The target is the GAF domain-containing protein from Salinisphaera orenii.

Target sequence: MDEVLEQLATAVESDDLEALVRPFLSILERVSGLESTYMTRIDTDRGIQDILFARNSGDLTVAEGLTVPWGDTLCKRALEDDVTWATDVPTRWGDSAAAGELGLVTYVNEPVTIGDDRVYGTCAARARRGCRKRPTRAA

Starting nanobody, numbered sequentially along the chain: EVQLVESGGGLVQTGGSLRLSCTASGSIFRFQDMGWYRQVPGTQYELVAGILDYFFIKYEDSVKGRFTISRDNAKNTLYLQMNSLKPEDTGMYYCAGRKPGRSELSWGQGTQVTVSS

Co-folded model of the target and the binder:
């Protein structure tokens, strides 16, 4: 893991990033069983993140190529809580309606800082198979 | 407060298609979670399709492969493309969103989808 993170840190400013990351996401999926593996680029000054690369092998889908707000996301929670590997998402983030509705069980986050204001992270998630959750209406 | 307005419902025959639209009166990114819900007879709403935590996409099992959710951020509009419709898809469809840190959904008024045999 540490060697891969060092290679990613070296590669993020080059055209070779996609060629490095896509095989890594495939390997991570096969080894870990995590059905969505993805890499984001975070701009904390603007409060946005780009979903650069995603691999989806199950029902959970992460859309590649989006630019979205970063605040209050699960990725931000993982960074703020210094969480790199969590198998207890329902307990740890039980207040997250998104995590509950997605049925997330496992969340992995490995941040890489490049330059002064850009953070990259390799994230992975798995939902519990067959688990159905209902939205809370008027709590 | 941001309002959600649905459109695109109607009557269609089995096997047909409809596209639902949901336009937010302000920025759609005021909602961290957005989705289409349909009311199950009785007491609760079922998530049909959602874009959750801004970029995770989830579908209810019975619609997977037939329905596609999408979001046009510039138009502040959420869409649901519904293909291969079945009579059991009949119902009132609601666009709903959840603001960061909140547990409650903000609901639209709903649009009726009726699928005839």
């Amino acid at each position: 893991m540490d060697e891969v993170l060092e290679q990613l840190a070296t590669a993020v400013e080059s055209d070779d990033l996609e060629a490095l990351v896509r095989p890594f996401l495939s390997i991570l999926e096969r080894v870990s069983g995590l059905e969505s593996t993805y890499m984001t680029r975070i701009d904390t000054d603007r409060g946005i993140q780009d979903i650069l690369f995603a691999r989806n092998s199950g029902d959970l889908t992460v859309a590649e190529g989006l630019t979205v707000p970063w605040g209050d996301t699960l990725c931000k929670r993982a960074l703020e809580d210094d969480v790199t590997w969590a198998t207890d998402v329902p307990t740890r983030w039980g207040d997250s309606a998104a995590a509950g509705e997605l049925g997330l069980v496992t969340y992995v986050n490995e941040p890489v800082t490049i330059g002064d204001d850009r953070v990259y992270g390799t994230c992975a998630a798995r939902a519990r198979r067959g688990c159905r959750k209902r939205p809370t209406r008027a709590a | 407060e941001v309002q959600l307005v649905e459109s695109g419902g109607g009557l269609v025959q089995t096997g047909g298609s409809l596209r639902l639209s949901c336009t937010a009166s302000g920025s759609i990114f005021r909602f961290q979670d957005m989705g289409w819900y349909r009311q199950v007879p009785g007491t609760q709403y079922e998530l049909v399709a959602g874009i959750l935590d801004y970029f995770f996409i989830k579908y209810e099992d019975s619609v997977k492969g037939r329905f596609t959710i999408s979001r046009d951020n510039a138009k502040n509009t959420l869409y649901l493309q519904m293909n291969s419709l079945k009579p059991e898809d009949t119902g009132m469809y609601y666009c709903a969103g959840r603001k960061p840190g909140r547990s409650e959904l903000s609901w639209g008024q709903g649009t009726q989808v009726t699928v005839s045999s």

All structures and binding effects described here are computed, and none has been measured.

The first design applies Q32R/Y54W/I57Q/L105H to the starting nanobody, the initial reference. Gln32 hydrogen-bonds to the backbone of target Asp72, Tyr54 rests against target Val68, Pro69 and Thr73, Ile57 pairs backbones with target Thr61, and Leu105 touches target Pro135. The set likely makes a far looser binder. No reliable pose emerges, so no single mutation can be blamed.

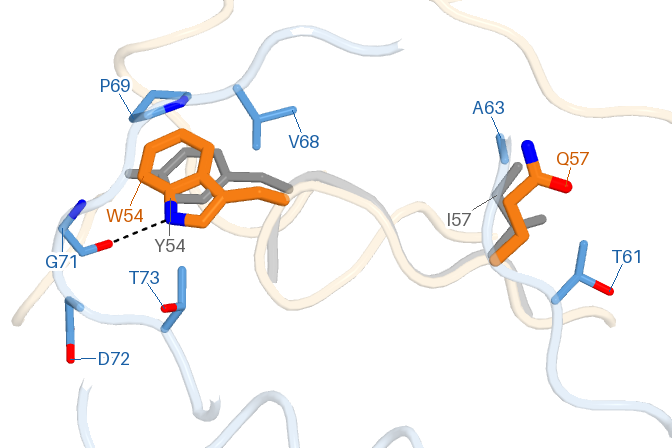
Y54W and I57Q near target Thr61, Val68 and Pro69, with old side chains gray, new ones orange and target residues blue. Only one of the repeated predictions is pictured each time, with dashes for its possible hydrogen bonds; only those that persist from model to model count as bonds in the text.

D33N/Y54F/F56G/L105P revisits binder positions 54 and 105, and also replaces Asp33, which touches target Ala98, and Phe56, which sits among target Tyr38, Leu60, Val62 and Leu102. The change seems to hurt predicted binding badly. Its placement is uncertain, though glycine would plausibly leave the hydrophobic site around Phe56 empty.

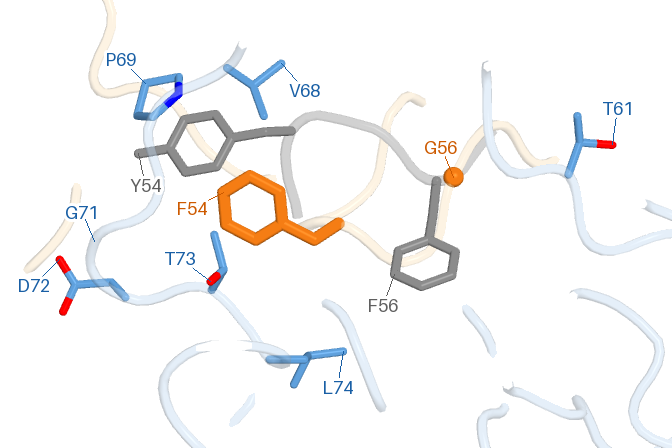
Y54F and F56G overlaid on the reference pose, near target Thr61, Val68 and Thr73.

In F29L/K58R/S103E/L105D, the outgoing Phe29 touches target Pro69, Lys58 hydrogen-bonds to the backbone of target Glu101, Ser103 has no lasting contact, and Leu105 meets target Pro135. The combination is predicted to favor binding and becomes the reference. Arg58 hydrogen-bonds to the backbones of target Leu102 and Arg128 and touches target Cys131, while the other new residues make faint contact or none. Arginine's branched, donor-rich tip may explain the gain, but its effect is not isolated.

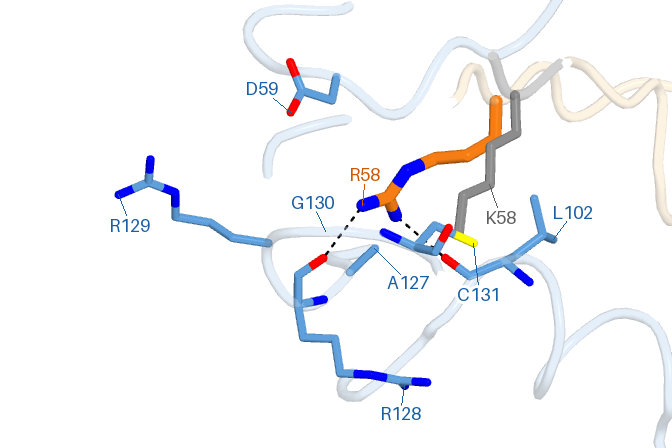
K58R with target Leu102, Arg128 and Cys131.

F55Y alters a CDR2 ring that lies against target Tyr38, Ile51 and Val62, while its backbone pairs with target Ala63. With this mutation the complex is expected to be more stable, and it is carried into the reference. Tyr55 keeps those contacts and adds a hydrogen bond to target Tyr38. The hydroxyl probably supplies a polar anchor without sacrificing the ring's fit.

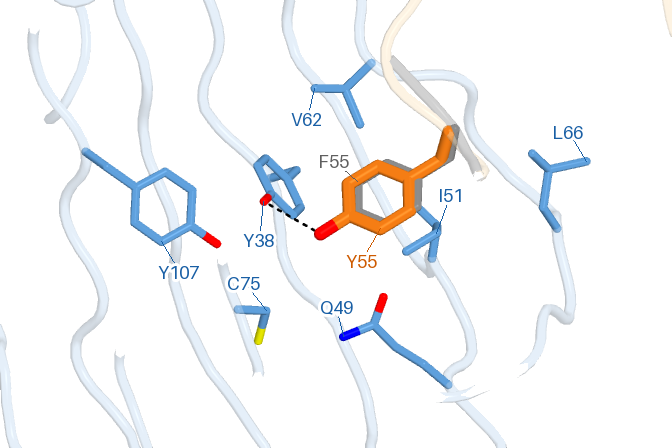
F55Y with target Tyr38, Ile51 and Val62.

L29P replaces the CDR1 leucine resting on target Pro69. Predicted affinity is essentially unaltered, and the reference keeps leucine. Pro29 has no persistent partner, and small contacts come and go elsewhere, suggesting that this position contributes little.

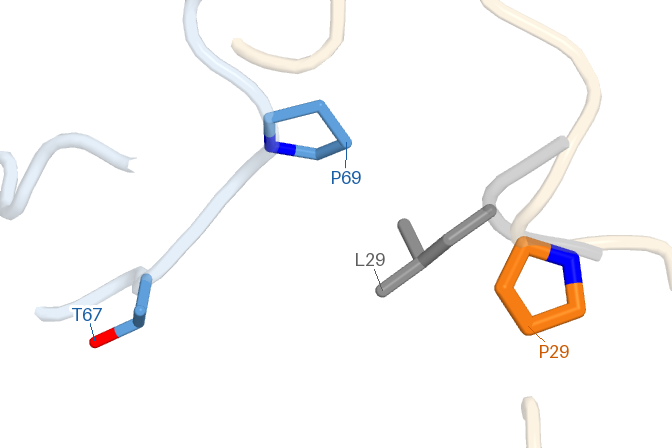
L29P beside target Thr67 and Pro69.

Y55K exchanges the ring that contacts target Tyr38, Ile51 and Val62 for lysine. Compared with the reference, it produces far looser modelled binding. No dependable pose is found, probably because a flexible, charged chain is a poor substitute for a ring in these largely hydrophobic surroundings.

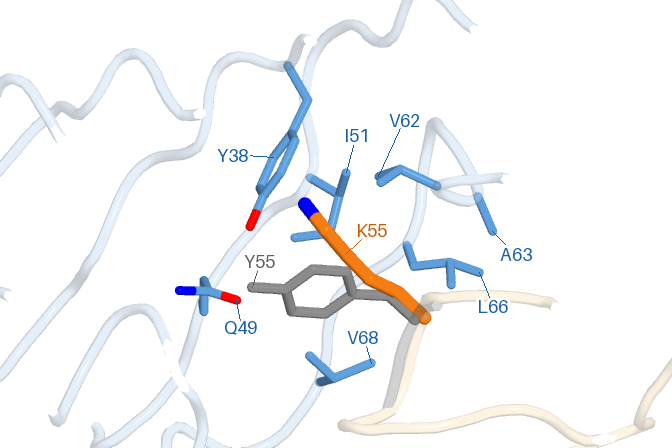
Y55K overlaid on the reference pose, among target Tyr38, Ile51 and Val62.

L29Y/L52Y/Y55D/R58I changes Leu29 and Tyr55 along with Leu52, which lies against target Glu101 and Leu102, and Arg58, which bonds to the target's backbone. The result is likely a much looser binder. The model cannot settle on a pose. Aspartate puts a charge in the ring's site and isoleucine lacks arginine's hydrogen-bond donors, so either could contribute.

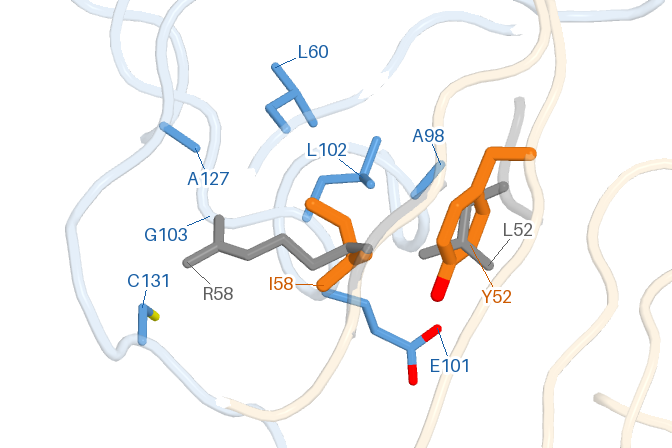
R58I and L52Y overlaid on the reference pose, near target Ala98, Glu101 and Leu102.

Y55L/I57T/R58K/R98G alters the Tyr55 ring, the backbone-paired Ile57 and the hydrogen-bonding Arg58, plus Arg98, which touches target Ala97 and forms a salt bridge with target Glu101. The change seems to do great harm to predicted binding. With no trustworthy pose, the loss of the ring and of the salt bridge are only suspects.

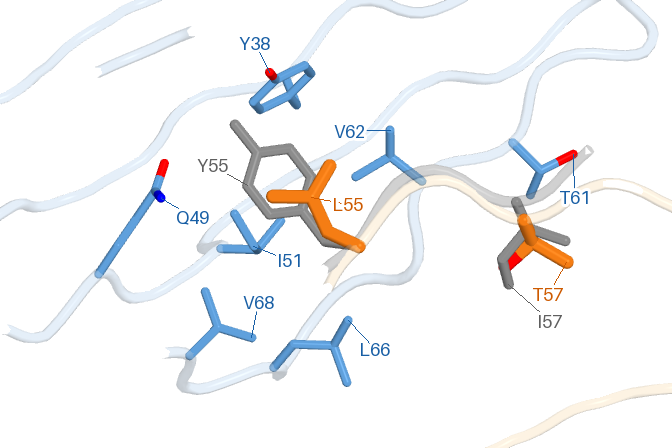
Y55L and I57T near target Tyr38, Ile51 and Thr61.

D33S/L52R/F56L/D105E replaces Asp33 at target Ala98, Leu52 at target Glu101 and Leu102, Phe56, whose site now includes target Ala125, and Asp105, which has no regular partner. The set is computed to be strongly unfavorable for binding. Its geometry is unresolved, but arginine may crowd the space beside target Leu102, and leucine may underfill the phenylalanine site.

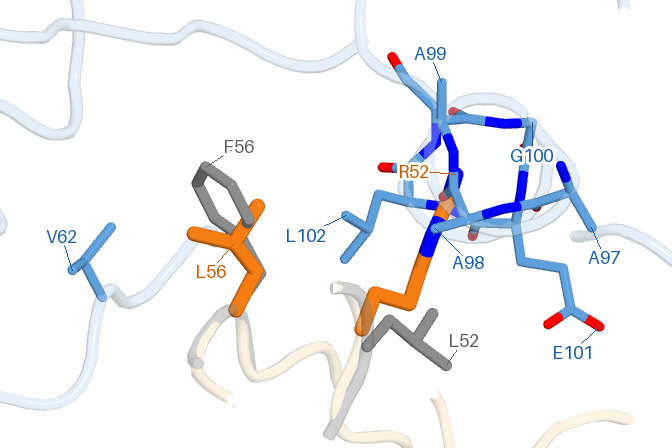
F56L and L52R overlaid on the reference pose, near target Val62, Glu101 and Leu102.

L29S/Q32I/D53N/R98K involves Leu29 at target Pro69, Gln32 at target Asp72 and Thr73, Asp53 bonded to the backbone of target Leu74, and the salt-bridging Arg98. The complex is expected to be less stable. Asn53 preserves its hydrogen bond and Ser29 grazes target Pro69, but Ile32 loses the hydrogen bond to target Asp72 and Lys98 holds no contact. Those polar losses may account for the decline, and here a positive charge alone does not keep the salt bridge.

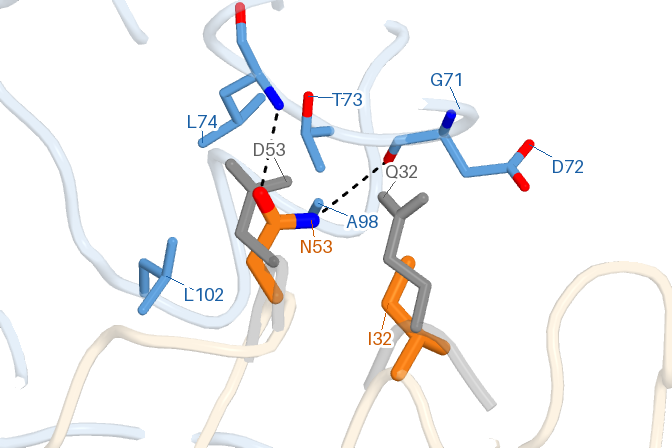
D53N and Q32I near target Asp72, Thr73 and Leu74.

D53E/Y55R/R58F/D105N replaces Asp53 at target Thr73, Leu74 and Ala98, Tyr55 at target Tyr38, Arg58 at target Leu102 and Arg128, and the unengaged Asp105. It sharply decreases predicted affinity. No convincing complex is obtained. Arginine at binder position 55 may share lysine's problem, although the other mutations cloud that reading.

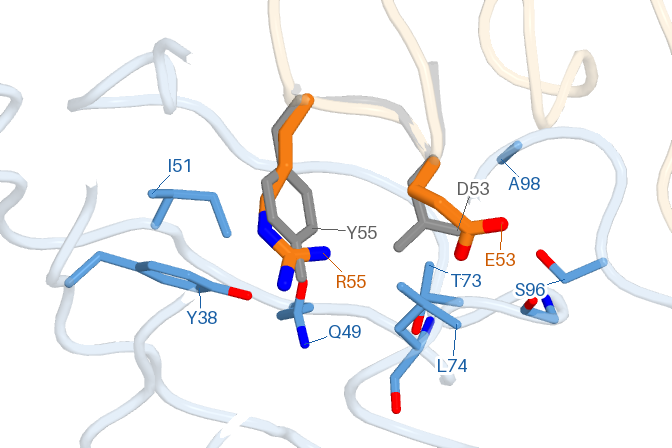
Y55R and D53E overlaid on the reference pose, near target Tyr38, Ile51 and Leu74.

L29Q/Y54F/F56Y/R98V changes Leu29 and Tyr54, both touching target Pro69, together with Phe56 in its hydrophobic site and Arg98 at target Glu101. Modelled binding is far looser than the reference's. The pose is unreliable. Valine cannot form the salt bridge, but moving a hydroxyl from one ring to the other may also matter.

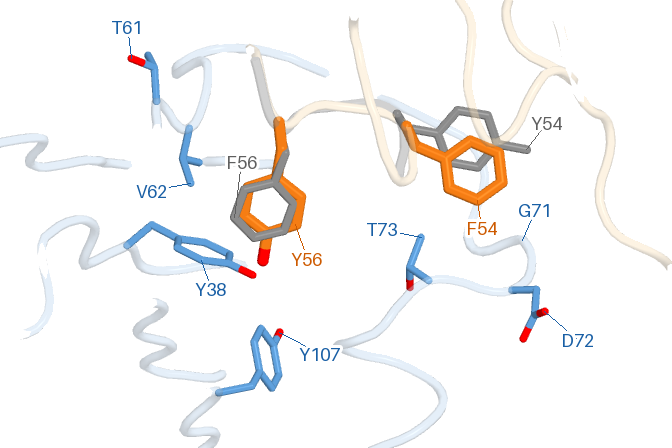
F56Y and Y54F overlaid on the reference pose, near target Tyr38, Val62 and Thr73.

Q32T/Y54R/I57S/G101N replaces Gln32 at target Asp72, Tyr54 at target Val68, Pro69 and Thr73, Ile57 at target Thr61, and Gly101, which just brushes target Asp72. It likely makes the binder far looser. No clear binding mode appears, so the cause is open, although the ring at binder position 54 is one candidate.

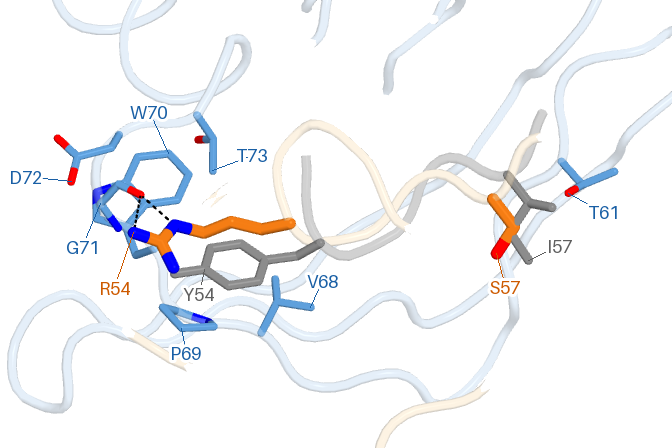
Y54R and I57S near target Thr61, Val68 and Pro69.

L29F/D33H/L52I/I57L swaps the residues facing target Pro69, Ala98, Leu102 and Thr61, respectively. The change seems to hurt predicted binding. Phe29 extends to target Ile48 and Val68, His33 stays on target Ala98, and Leu57 keeps its backbone pairing while adding contact with target Ala63. However, Ile52 trades target Glu101 for Ala98, and binder Tyr37 loses a hydrogen bond to that glutamate. The extra hydrophobic contact may not repay the looser hold on target Glu101.

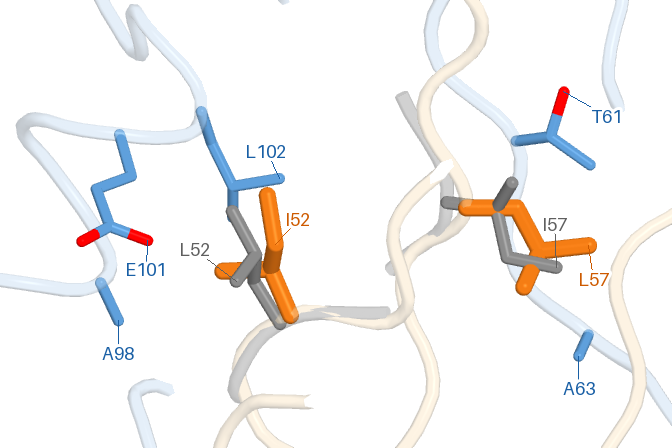
I57L and L52I near target Thr61, Ala98 and Leu102.

Y55M puts methionine in place of the ring that hydrogen-bonds to target Tyr38 and touches target Ile51 and Val62. It is predicted to be highly unfavorable for binding. Met55 still reaches target Tyr38 and Ile51, but loses the hydrogen bond, the contact with target Val62 and the backbone pairing with target Ala63. Hydrophobicity alone appears insufficient, and a rigid, flat ring may help hold the loop in place.

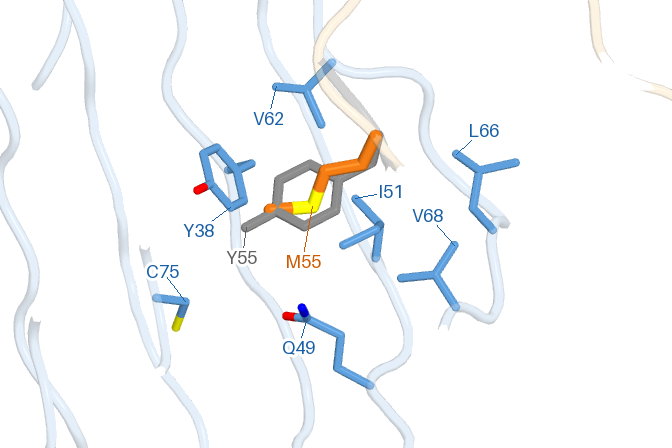
Y55M among target Tyr38, Ile51 and Val62.

The best design overall carries F29L/F55Y/K58R/S103E/L105D. It is predicted to bind far better than the starting nanobody, with moderate confidence in the modelled interface.

Final sequence: EVQLVESGGGLVQTGGSLRLSCTASGSILRFQDMGWYRQVPGTQYELVAGILDYYFIRYEDSVKGRFTISRDNAKNTLYLQMNSLKPEDTGMYYCAGRKPGREEDSWGQGTQVTVSS

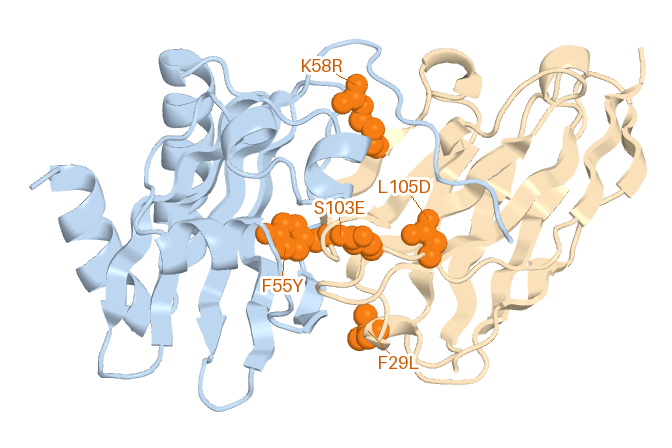
The final complex, with the target pale blue, the binder pale orange and the side chains that differ from the start as orange spheres.

The predictions favor an interface centered on CDR2. The clearest preference is an aromatic ring at binder position 55, ideally tyrosine to hydrogen-bond with target Tyr38. Lysine and methionine are each very costly there, whereas position 29 tolerates proline.

The remaining preferences rest on combined mutations and are less certain. They favor keeping Tyr54 against target Val68 and Pro69, Leu52 and Phe56 against target Leu102, and the backbone pairing of Ile57 with target Thr61. Around that core, they favor Gln32, Asp53 and Arg58 as hydrogen-bond partners for the target's backbone, and Tyr37 and Arg98 for target Glu101. They argue against removing the CDR2 rings, putting charge in their place, or trading these polar anchors for extra hydrophobic contact.